# Redesigning a nanobody against Immunity protein 51

The starting design is a nanobody whose three binding loops, CDR1 to CDR3, are modelled against Immunity protein 51 from Actinomyces, possibly a single domain of it.

Target: MTIPTTPDFIRLLDSEDTGSTSCFFDADVPATADVVASLGHEPNGYFWEGVVRRLVEKGELDEPDTDPEGGMFCVYGPRPAMERLAHVLTPYLTDPRALTALVVEADAEGFDFDD

Starting nanobody: QVQLVESGGGLVQAGGSLRLSCAASGFTVSDNSMHWYRQAPGKEREWVAAIMRKYGITHYADSVKGRFTISRDNAKNTVYLQMNSLKPEDTAVYYCNVALYARGDPGGGYWGQGTQVTVSS

Folding the sequences together gives this model.
């Protein structure tokens, strides 16, 4: 049995008013912000939306309802989908080597992070 | 020029209420997620509440859920934190925060100067 590990900086919170779940985090993620910058990108919410768009393009996520800002990335949806999104994103948020591999491949293929 | 100014802090007895205000200038509060944090002496800053940009959804830390309410008044460009049923452990400096980075700008978040809340037993 695999227990999902979501880093403390990712907030995964239910809204009783709307029945939706918000998944959000500050875009300047400590483990990976330096790598984002060294790869020529900005560690902002638009970059993380780009990562999500790339993962959707690769079939690893269904397209979510995103709400990026310069300093914050947020996505909304049903709780199971948000838990899966957080799980899929976690390696890229916390492991600089995993993020580097994704970004280098995407850039080489001409993917526009629009960050 | 982006500016956040907190007010409304003070000394209150346990069980009492306070309403904090965060007056914003240089940006539109309804176009951004807005957050409250707090920091007690000798402790790390902790997140308290948020009002999200796109749908205005509100979220709260477990320690304040049911007692605190975040809201915004777009006409006054101001965010509020209504604090009810206050406890001594709510004693802290309260900070308003917005993460305001332009596209292509690594920037940083903006913080107010903070407002002291002291809850006596």
């Amino acid at each position: 049995m695999t227990i999902p590990t979501t880093p403390d900086f990712i907030r995964l919170l239910d809204s009783e008013d709307t029945g939706s779940t918000s998944c959000f985090f500050d875009a300047d993620v400590p483990a990976t912000a330096d790598v984002v910058a060294s790869l020529g990108h900005e560690p902002n919410g638009y970059f993380w939306e780009g990562v999500v768009r790339r993962l959707v393009e690769k079939g690893e996520l269904d397209e979510p309802d995103t709400d990026p800002e310069g300093g914050m990335f947020c996505v909304y949806g049903p709780r199971p989908a948000m838990e899966r999104l957080a799980h899929v994103l976690t390696p890229y948020l916390t492991d600089p080597r995993a993020l580097t591999a994704l970004v280098v491949e995407a850039d080489a293929e001409g993917f526009d992070f629009d960050d | 020029q982006v500016q956040l100014v907190e007010s409304g802090g003070g000394l209150v007895q346990a069980g009492g209420s306070l309403r904090l205000s965060c007056a914003a200038s240089g940006f539109t509060v309804s176009d951004n997620s807005m957050h409250w944090y707090r920091q007690a002496p000798g402790k790390e800053r902790e997140w308290v509440a948020a009002i999200m940009r796109k749908y205005g959804i509100t979220h709260y830390a477990d320690s304040v859920k049911g007692r605190f309410t975040i809201s915004r008044d777009n006409a006054k460009n101001t965010v509020y934190l209504q604090m009810n049923s206050l406890k001594p452990e709510d004693t802290a400096v309260y900070y308003c925060n917005v993460a305001l980075y332009a596209r292509g700008d690594p920037g940083g978040g903006y913080w107010g100067q903070g407002t002291q809340v002291t809850v006596s037993s």

Numbering is sequential along each chain, without an antibody scheme. In CDR2, Arg53, Lys54 and Tyr55 meet the target's acidic Asp65 and Asp67, while Met52, Ile57 and His59 rest on its strands. CDR1 contributes Ser33 and His35, and CDR3 touches through Ala99, Tyr101 and Arg103.

All structures and binding outcomes here are computed, and none has been tested experimentally. Each trial changes the incumbent, the best nanobody so far.

## Trial 1: histidine in place of Arg53, arginine in place of His59

Would this variant be predicted to beat the incumbent? No, it falls far short, with no reliable pose. The changes remove Arg53's salt bridge to target Asp67 and His59's fit against target Leu13, Ser15 and Ser22; either could matter.

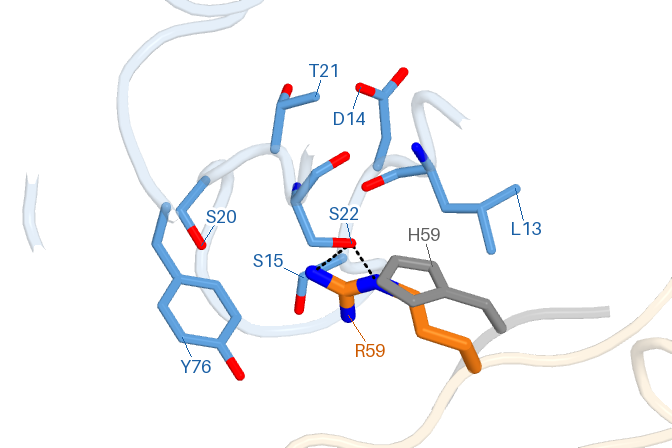
Arginine in place of His59 near target Leu13, Ser15 and Ser22, with the old side chain gray, the new orange and target residues blue. Dashes in these pictures mark polar contacts in a single prediction; the text goes by what most predictions agree on, which may be fewer bonds.

## Trial 2: threonine in place of Ile57, tyrosine in place of Arg103

Is predicted binding tighter, looser or the same? Much looser, and the model cannot place the variant confidently. Ile57 packs against target Thr18 and Tyr76, and Arg103 pairs with target Asp114. Threonine offers less hydrophobic surface, and tyrosine no charge.

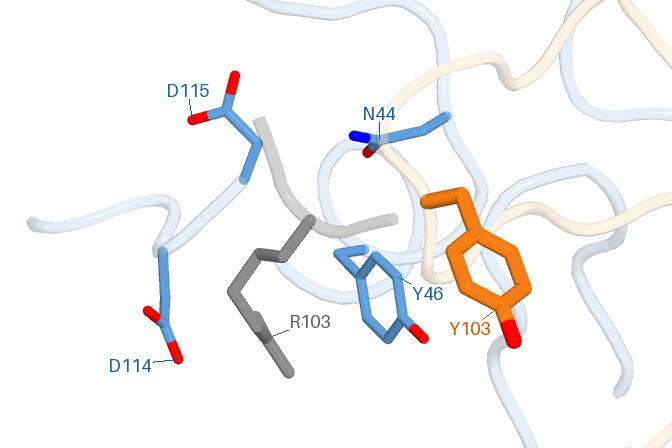
Tyrosine in place of Arg103, overlaid on the earlier pose near target Tyr46 and Asp114.

## Trial 3: aspartate in place of Ser33, leucine in place of Lys54

Would adopting these changes improve predicted binding? No, it is a large setback, without a dependable pose. Ser33 hydrogen-bonds to target Glu69, which aspartate may repel. Leucine cannot reproduce Lys54's salt bridge to target Asp65.

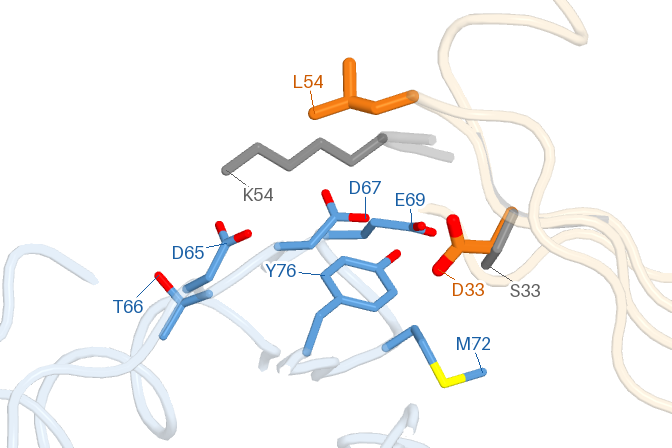
Aspartate at 33 and leucine at 54, overlaid on the earlier pose near target Asp65 and Glu69.

## Trial 4: tyrosine in place of Lys54, asparagine in place of Ala102

Is the target expected to be held less tightly? Yes, far less, and the pose is uncertain. Ala102 has no stable contact to lose, so suspicion falls on removing Lys54's charge from an acidic patch.

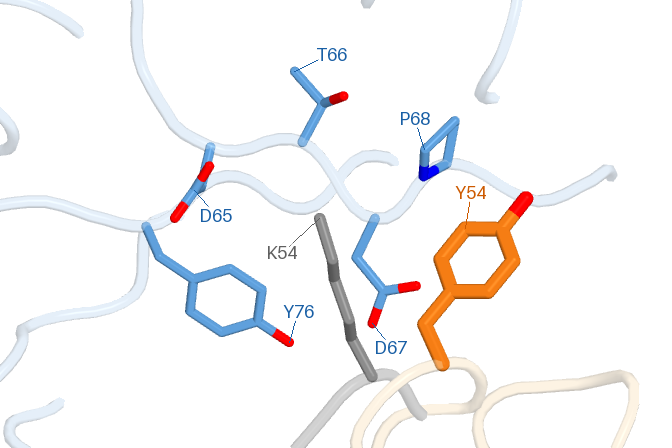
Tyrosine in place of Lys54 near target Asp65, Asp67 and Tyr76.

## Trial 5: lysine in place of His35, proline in place of Ala99

Should this variant outperform the incumbent? Yes, the prediction favors it, and both changes carry forward. His35 packs on target Phe24 and Met72; lysine keeps Met72 and adds a salt bridge to target Asp26. Proline extends alanine's contact with target Gly71 to Glu69 and Met72. New backbone hydrogen bonds to target Gly70 and Gly71 suggest it helps shape CDR3.

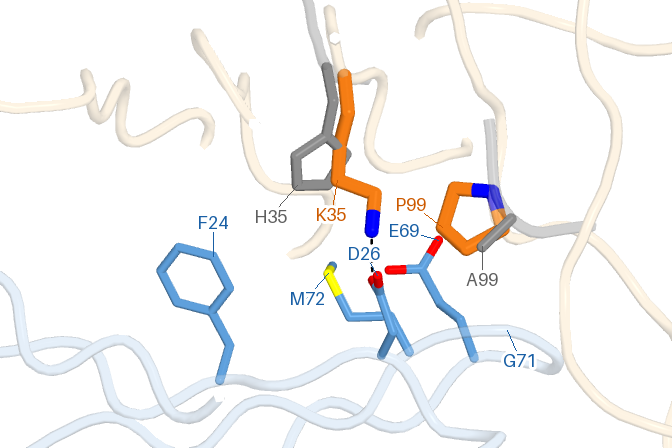
Lysine at 35 and proline at 99 near target Asp26, Gly71 and Met72.

## Trial 6: leucine in place of Met52, alanine in place of Pro99

What is the predicted verdict on binding? Looser. Branched leucine keeps methionine's contact with target Phe24 but trades Met72 and Cys74 for Tyr76. Alanine loses Pro99's backbone bonds and touches only target Gly71.

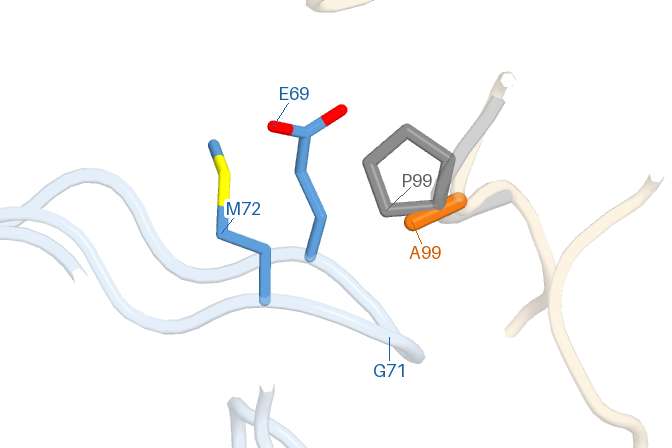
Alanine in place of Pro99 near target Glu69, Gly71 and Met72.

## Trial 7: lysine in place of Tyr55, serine in place of Gly108

Does the model make this swap an improvement? No, a major setback. Tyr55 bonds to target Asp65 and packs on Tyr76, whereas lysine finds no lasting partner despite the nearby acids. Serine gains contact with target Asp26, but Lys54 loses hydrogen bonds.

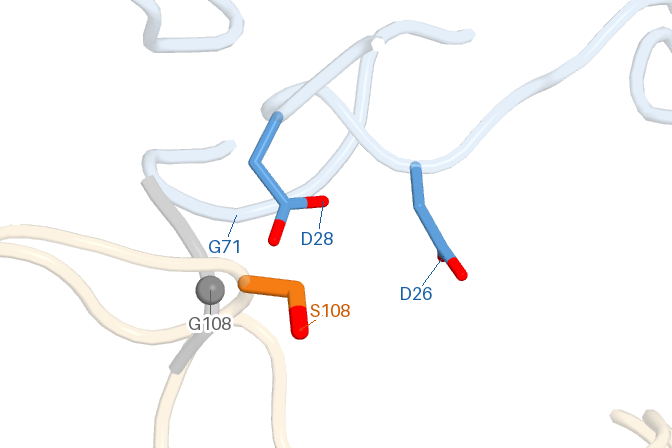
Serine in place of Gly108 near target Asp26, Asp28 and Gly71.

## Trial 8: alanine in place of Pro99, arginine in place of Gly104

Does the predicted grip weaken? Yes, greatly. Alanine again loses the backbone bonds to target Gly70 and Gly71. Arginine gives up Gly104's backbone bond to target Asp115 and only grazes the surface.

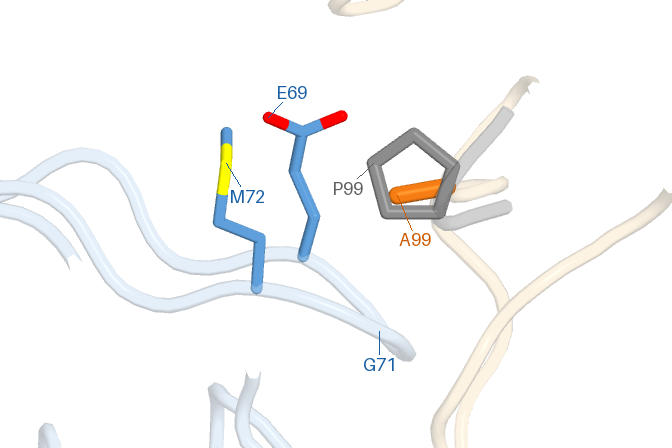
Alanine in place of Pro99 beside target Glu69, Gly71 and Met72.

## Trial 9: tyrosine in place of Arg103, arginine in place of Gly104

If built, would this variant be expected to bind better? Most likely, yes; it becomes the incumbent. The two positions leave target Asp114 and Asp115 for a helix. Tyr103 packs on target Ala33, Ala37 and Pro43 and hydrogen-bonds to Asp34, with which Arg104 forms a salt bridge. Each change has appeared in a losing pair, so they may depend on each other.

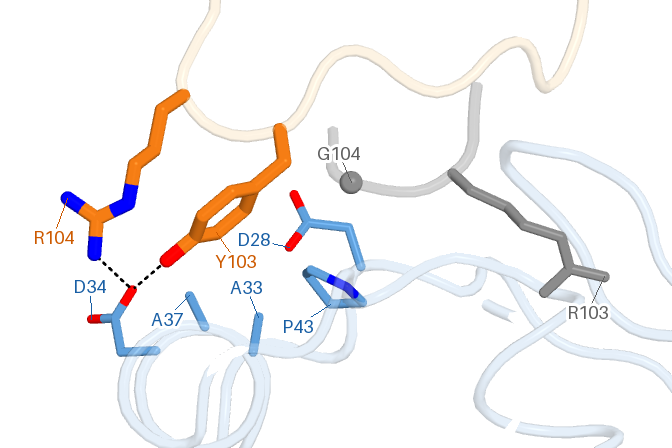
Tyrosine at 103 and arginine at 104 near target Ala33, Asp34 and Ala37, with the old binder overlaid on the new pose.

## Trial 10: aspartate in place of Ile57, glycine in place of Ala102

Tighter, looser or unchanged in the model? Looser. Aspartate trades Ile57's packing on target Tyr76 for hydrogen bonds to Ser15 and Thr18. Neither residue at 102 makes steady contact, but neighboring Tyr101 loses target Glu42 and Asn44, perhaps because glycine loosens the loop.

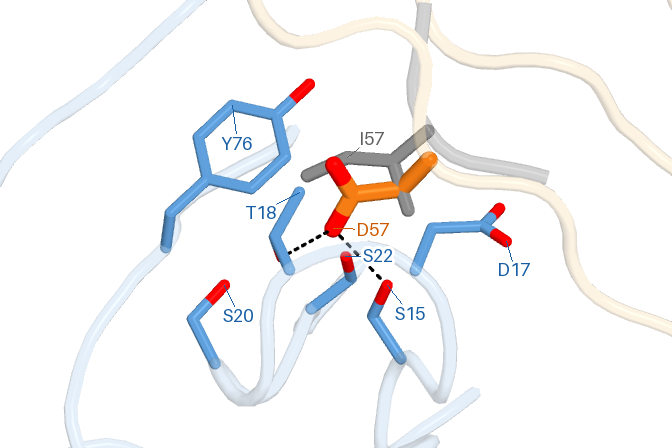
Aspartate in place of Ile57 near target Ser15, Thr18 and Tyr76.

## Trial 11: histidine in place of Tyr101, arginine in place of Asp105

Would switching to this variant help predicted binding? No, it hurts considerably. Tyr101 bonds to target Glu42 and packs on Pro43, Asn44 and Gly70; the smaller histidine meets only Tyr46. Arginine, like the aspartate before it, finds no firm partner.

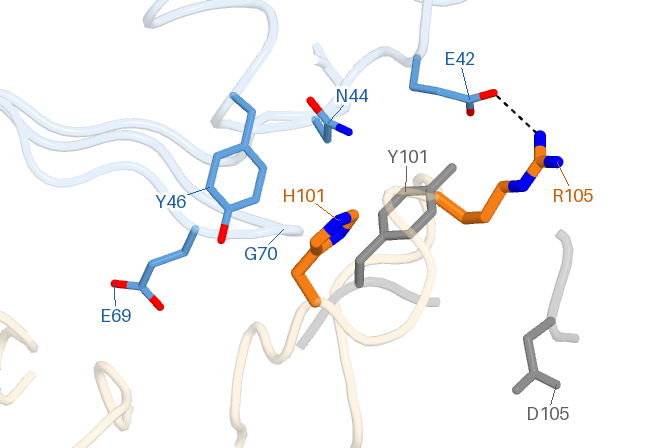
Histidine at 101 and arginine at 105 near target Glu42, Asn44 and Tyr46, with the old binder overlaid on the new pose.

## Trial 12: histidine in place of Arg53, phenylalanine in place of His59

Is the modelled hold any weaker? Yes, much weaker. His53 replaces the salt bridge to target Asp67 with a hydrogen bond. Phenylalanine touches more of the target but cannot keep His59's bond to Ser22. The polar losses seem to outweigh the extra packing.

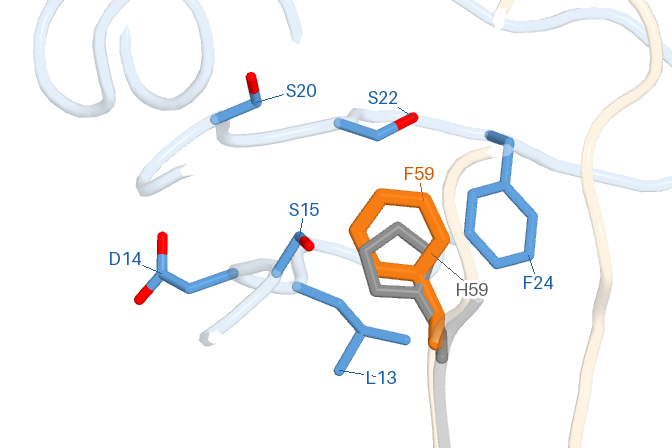
Phenylalanine in place of His59 near target Leu13, Ser22 and Phe24.

## Trial 13: arginine in place of both Tyr101 and Tyr103

Is this variant likely to surpass the incumbent? Probably not; it is predicted to fall short. Arg101 keeps only glancing contacts where tyrosine bonds to target Glu42. Arg103 abandons the target's helix and returns to Asp114, a salt bridge that apparently does not compensate.

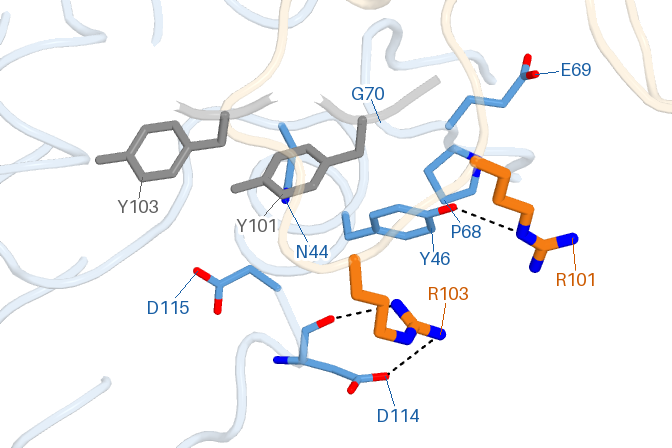
Arginines at 101 and 103 near target Tyr46, Gly70 and Asp114, with the old binder overlaid on the new pose.

## Trial 14: aspartate in place of Ile57, arginine in place of Thr58

Which way does predicted binding move? Tighter, and both changes are kept. Aspartate again bonds to target Ser15 and Thr18. Where Thr58 makes no stable contact, arginine engages target Asp17 through a salt bridge and a backbone hydrogen bond. Comparison with trial 10 suggests arginine matters, although that variant also changes Ala102. Tyr101 loses its hold on target Glu42 and Asn44.

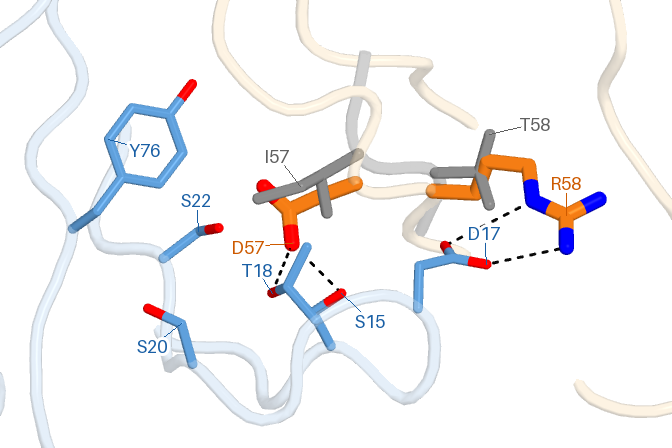
Aspartate at 57 and arginine at 58 near target Ser15, Asp17 and Thr18.

## Trial 15: tyrosine in place of Lys35, asparagine in place of Asp57

Is this exchange a predicted step forward? No, a long step back. Tyrosine packs on target Phe24 but forfeits Lys35's salt bridge to Asp26. Asparagine keeps Asp57's bond to target Thr18 and trades the one to Ser15 for Ser22, so losing lysine looks the likelier cause.

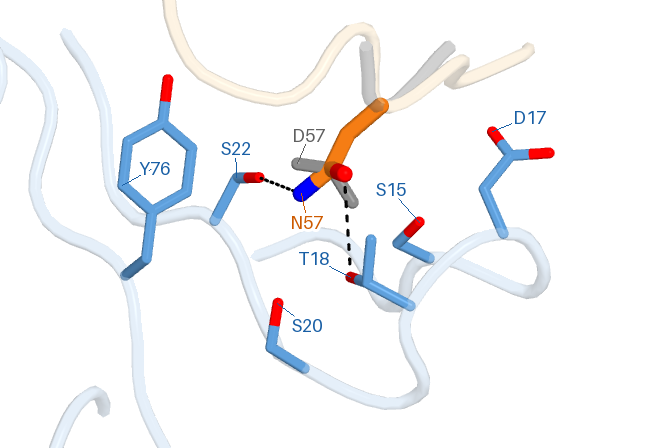
Asparagine in place of Asp57 near target Ser15, Thr18 and Ser22.

## Trial 16: histidine in place of Tyr101, arginine in place of Asp105

On the present incumbent, do these changes loosen predicted binding? Yes. Tyr101 now only skims the target, while histidine bonds to target Tyr46 and Pro68; position 105 stays marginal. However, Arg53 and Lys54 lose bonds to the backbone of target Pro68 and Thr66, suggesting a cost to CDR2.

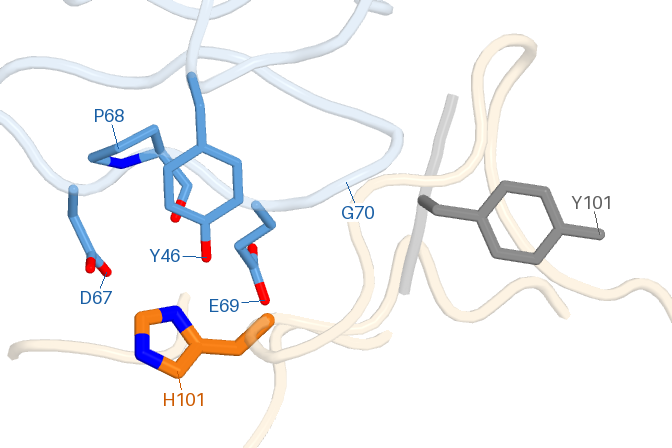
Histidine in place of Tyr101 near target Tyr46, Pro68 and Glu69, with the old binder overlaid on the new pose.

## Trial 17: tyrosine in place of Arg58, tryptophan in place of Ala102

Would the model rank this variant above the incumbent? No, below it. Arg58's hold on target Asp17 disappears, as do Ala102's packing on target Asn44 and backbone bond to Gly70. Neither large ring settles against the target.

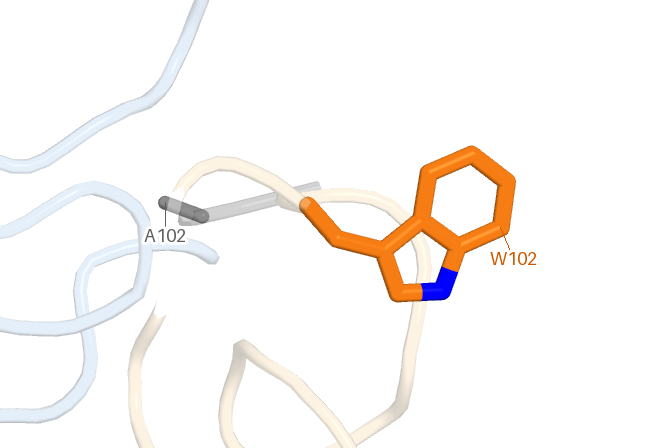
Tryptophan in place of Ala102, with the old binder overlaid on the new pose and no target residue close enough to draw.

## The resulting design

The best design comes from trial 14 and adds Lys35, Asp57, Arg58, Pro99, Tyr103 and Arg104 to the start. It is predicted to bind far better, with a confidently modelled interface.

Final nanobody: QVQLVESGGGLVQAGGSLRLSCAASGFTVSDNSMKWYRQAPGKEREWVAAIMRKYGDRHYADSVKGRFTISRDNAKNTVYLQMNSLKPEDTAVYYCNVPLYAYRDPGGGYWGQGTQVTVSS

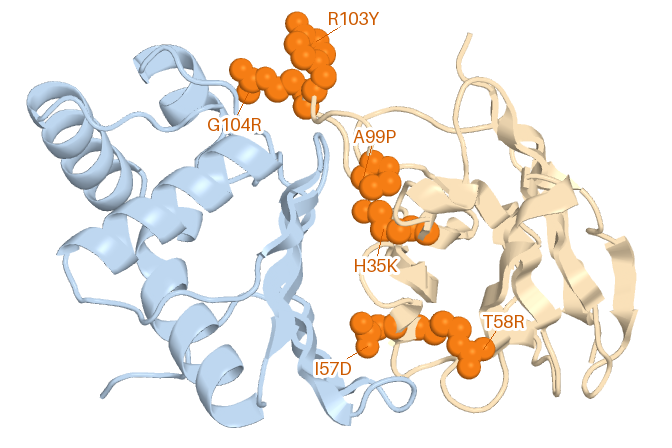
The final complex, with the target pale blue, the binder pale orange and changed side chains as orange spheres.

## What this target wants

The predictions favor positive side chains that each reach a particular target aspartate: Lys35 to Asp26, Arg53 to Asp67, Lys54 to Asp65, Arg58 to Asp17 and Arg104 to Asp34. They also favor hydrogen bonders at 33, 55, 57 and 59, flexible hydrophobic Met52 on the target's strands, and Pro99 with a small Ala102 against its glycine loop. Tyrosines at 101 and 103 remain preferred, though their lack of firm final contacts leaves the reason unclear.

The same predictions discourage trading those salt bridges for rings, or adding positive charge without a partner, as at 55, 101 and 105. Because the changes come in pairs, each single-position preference is an inference.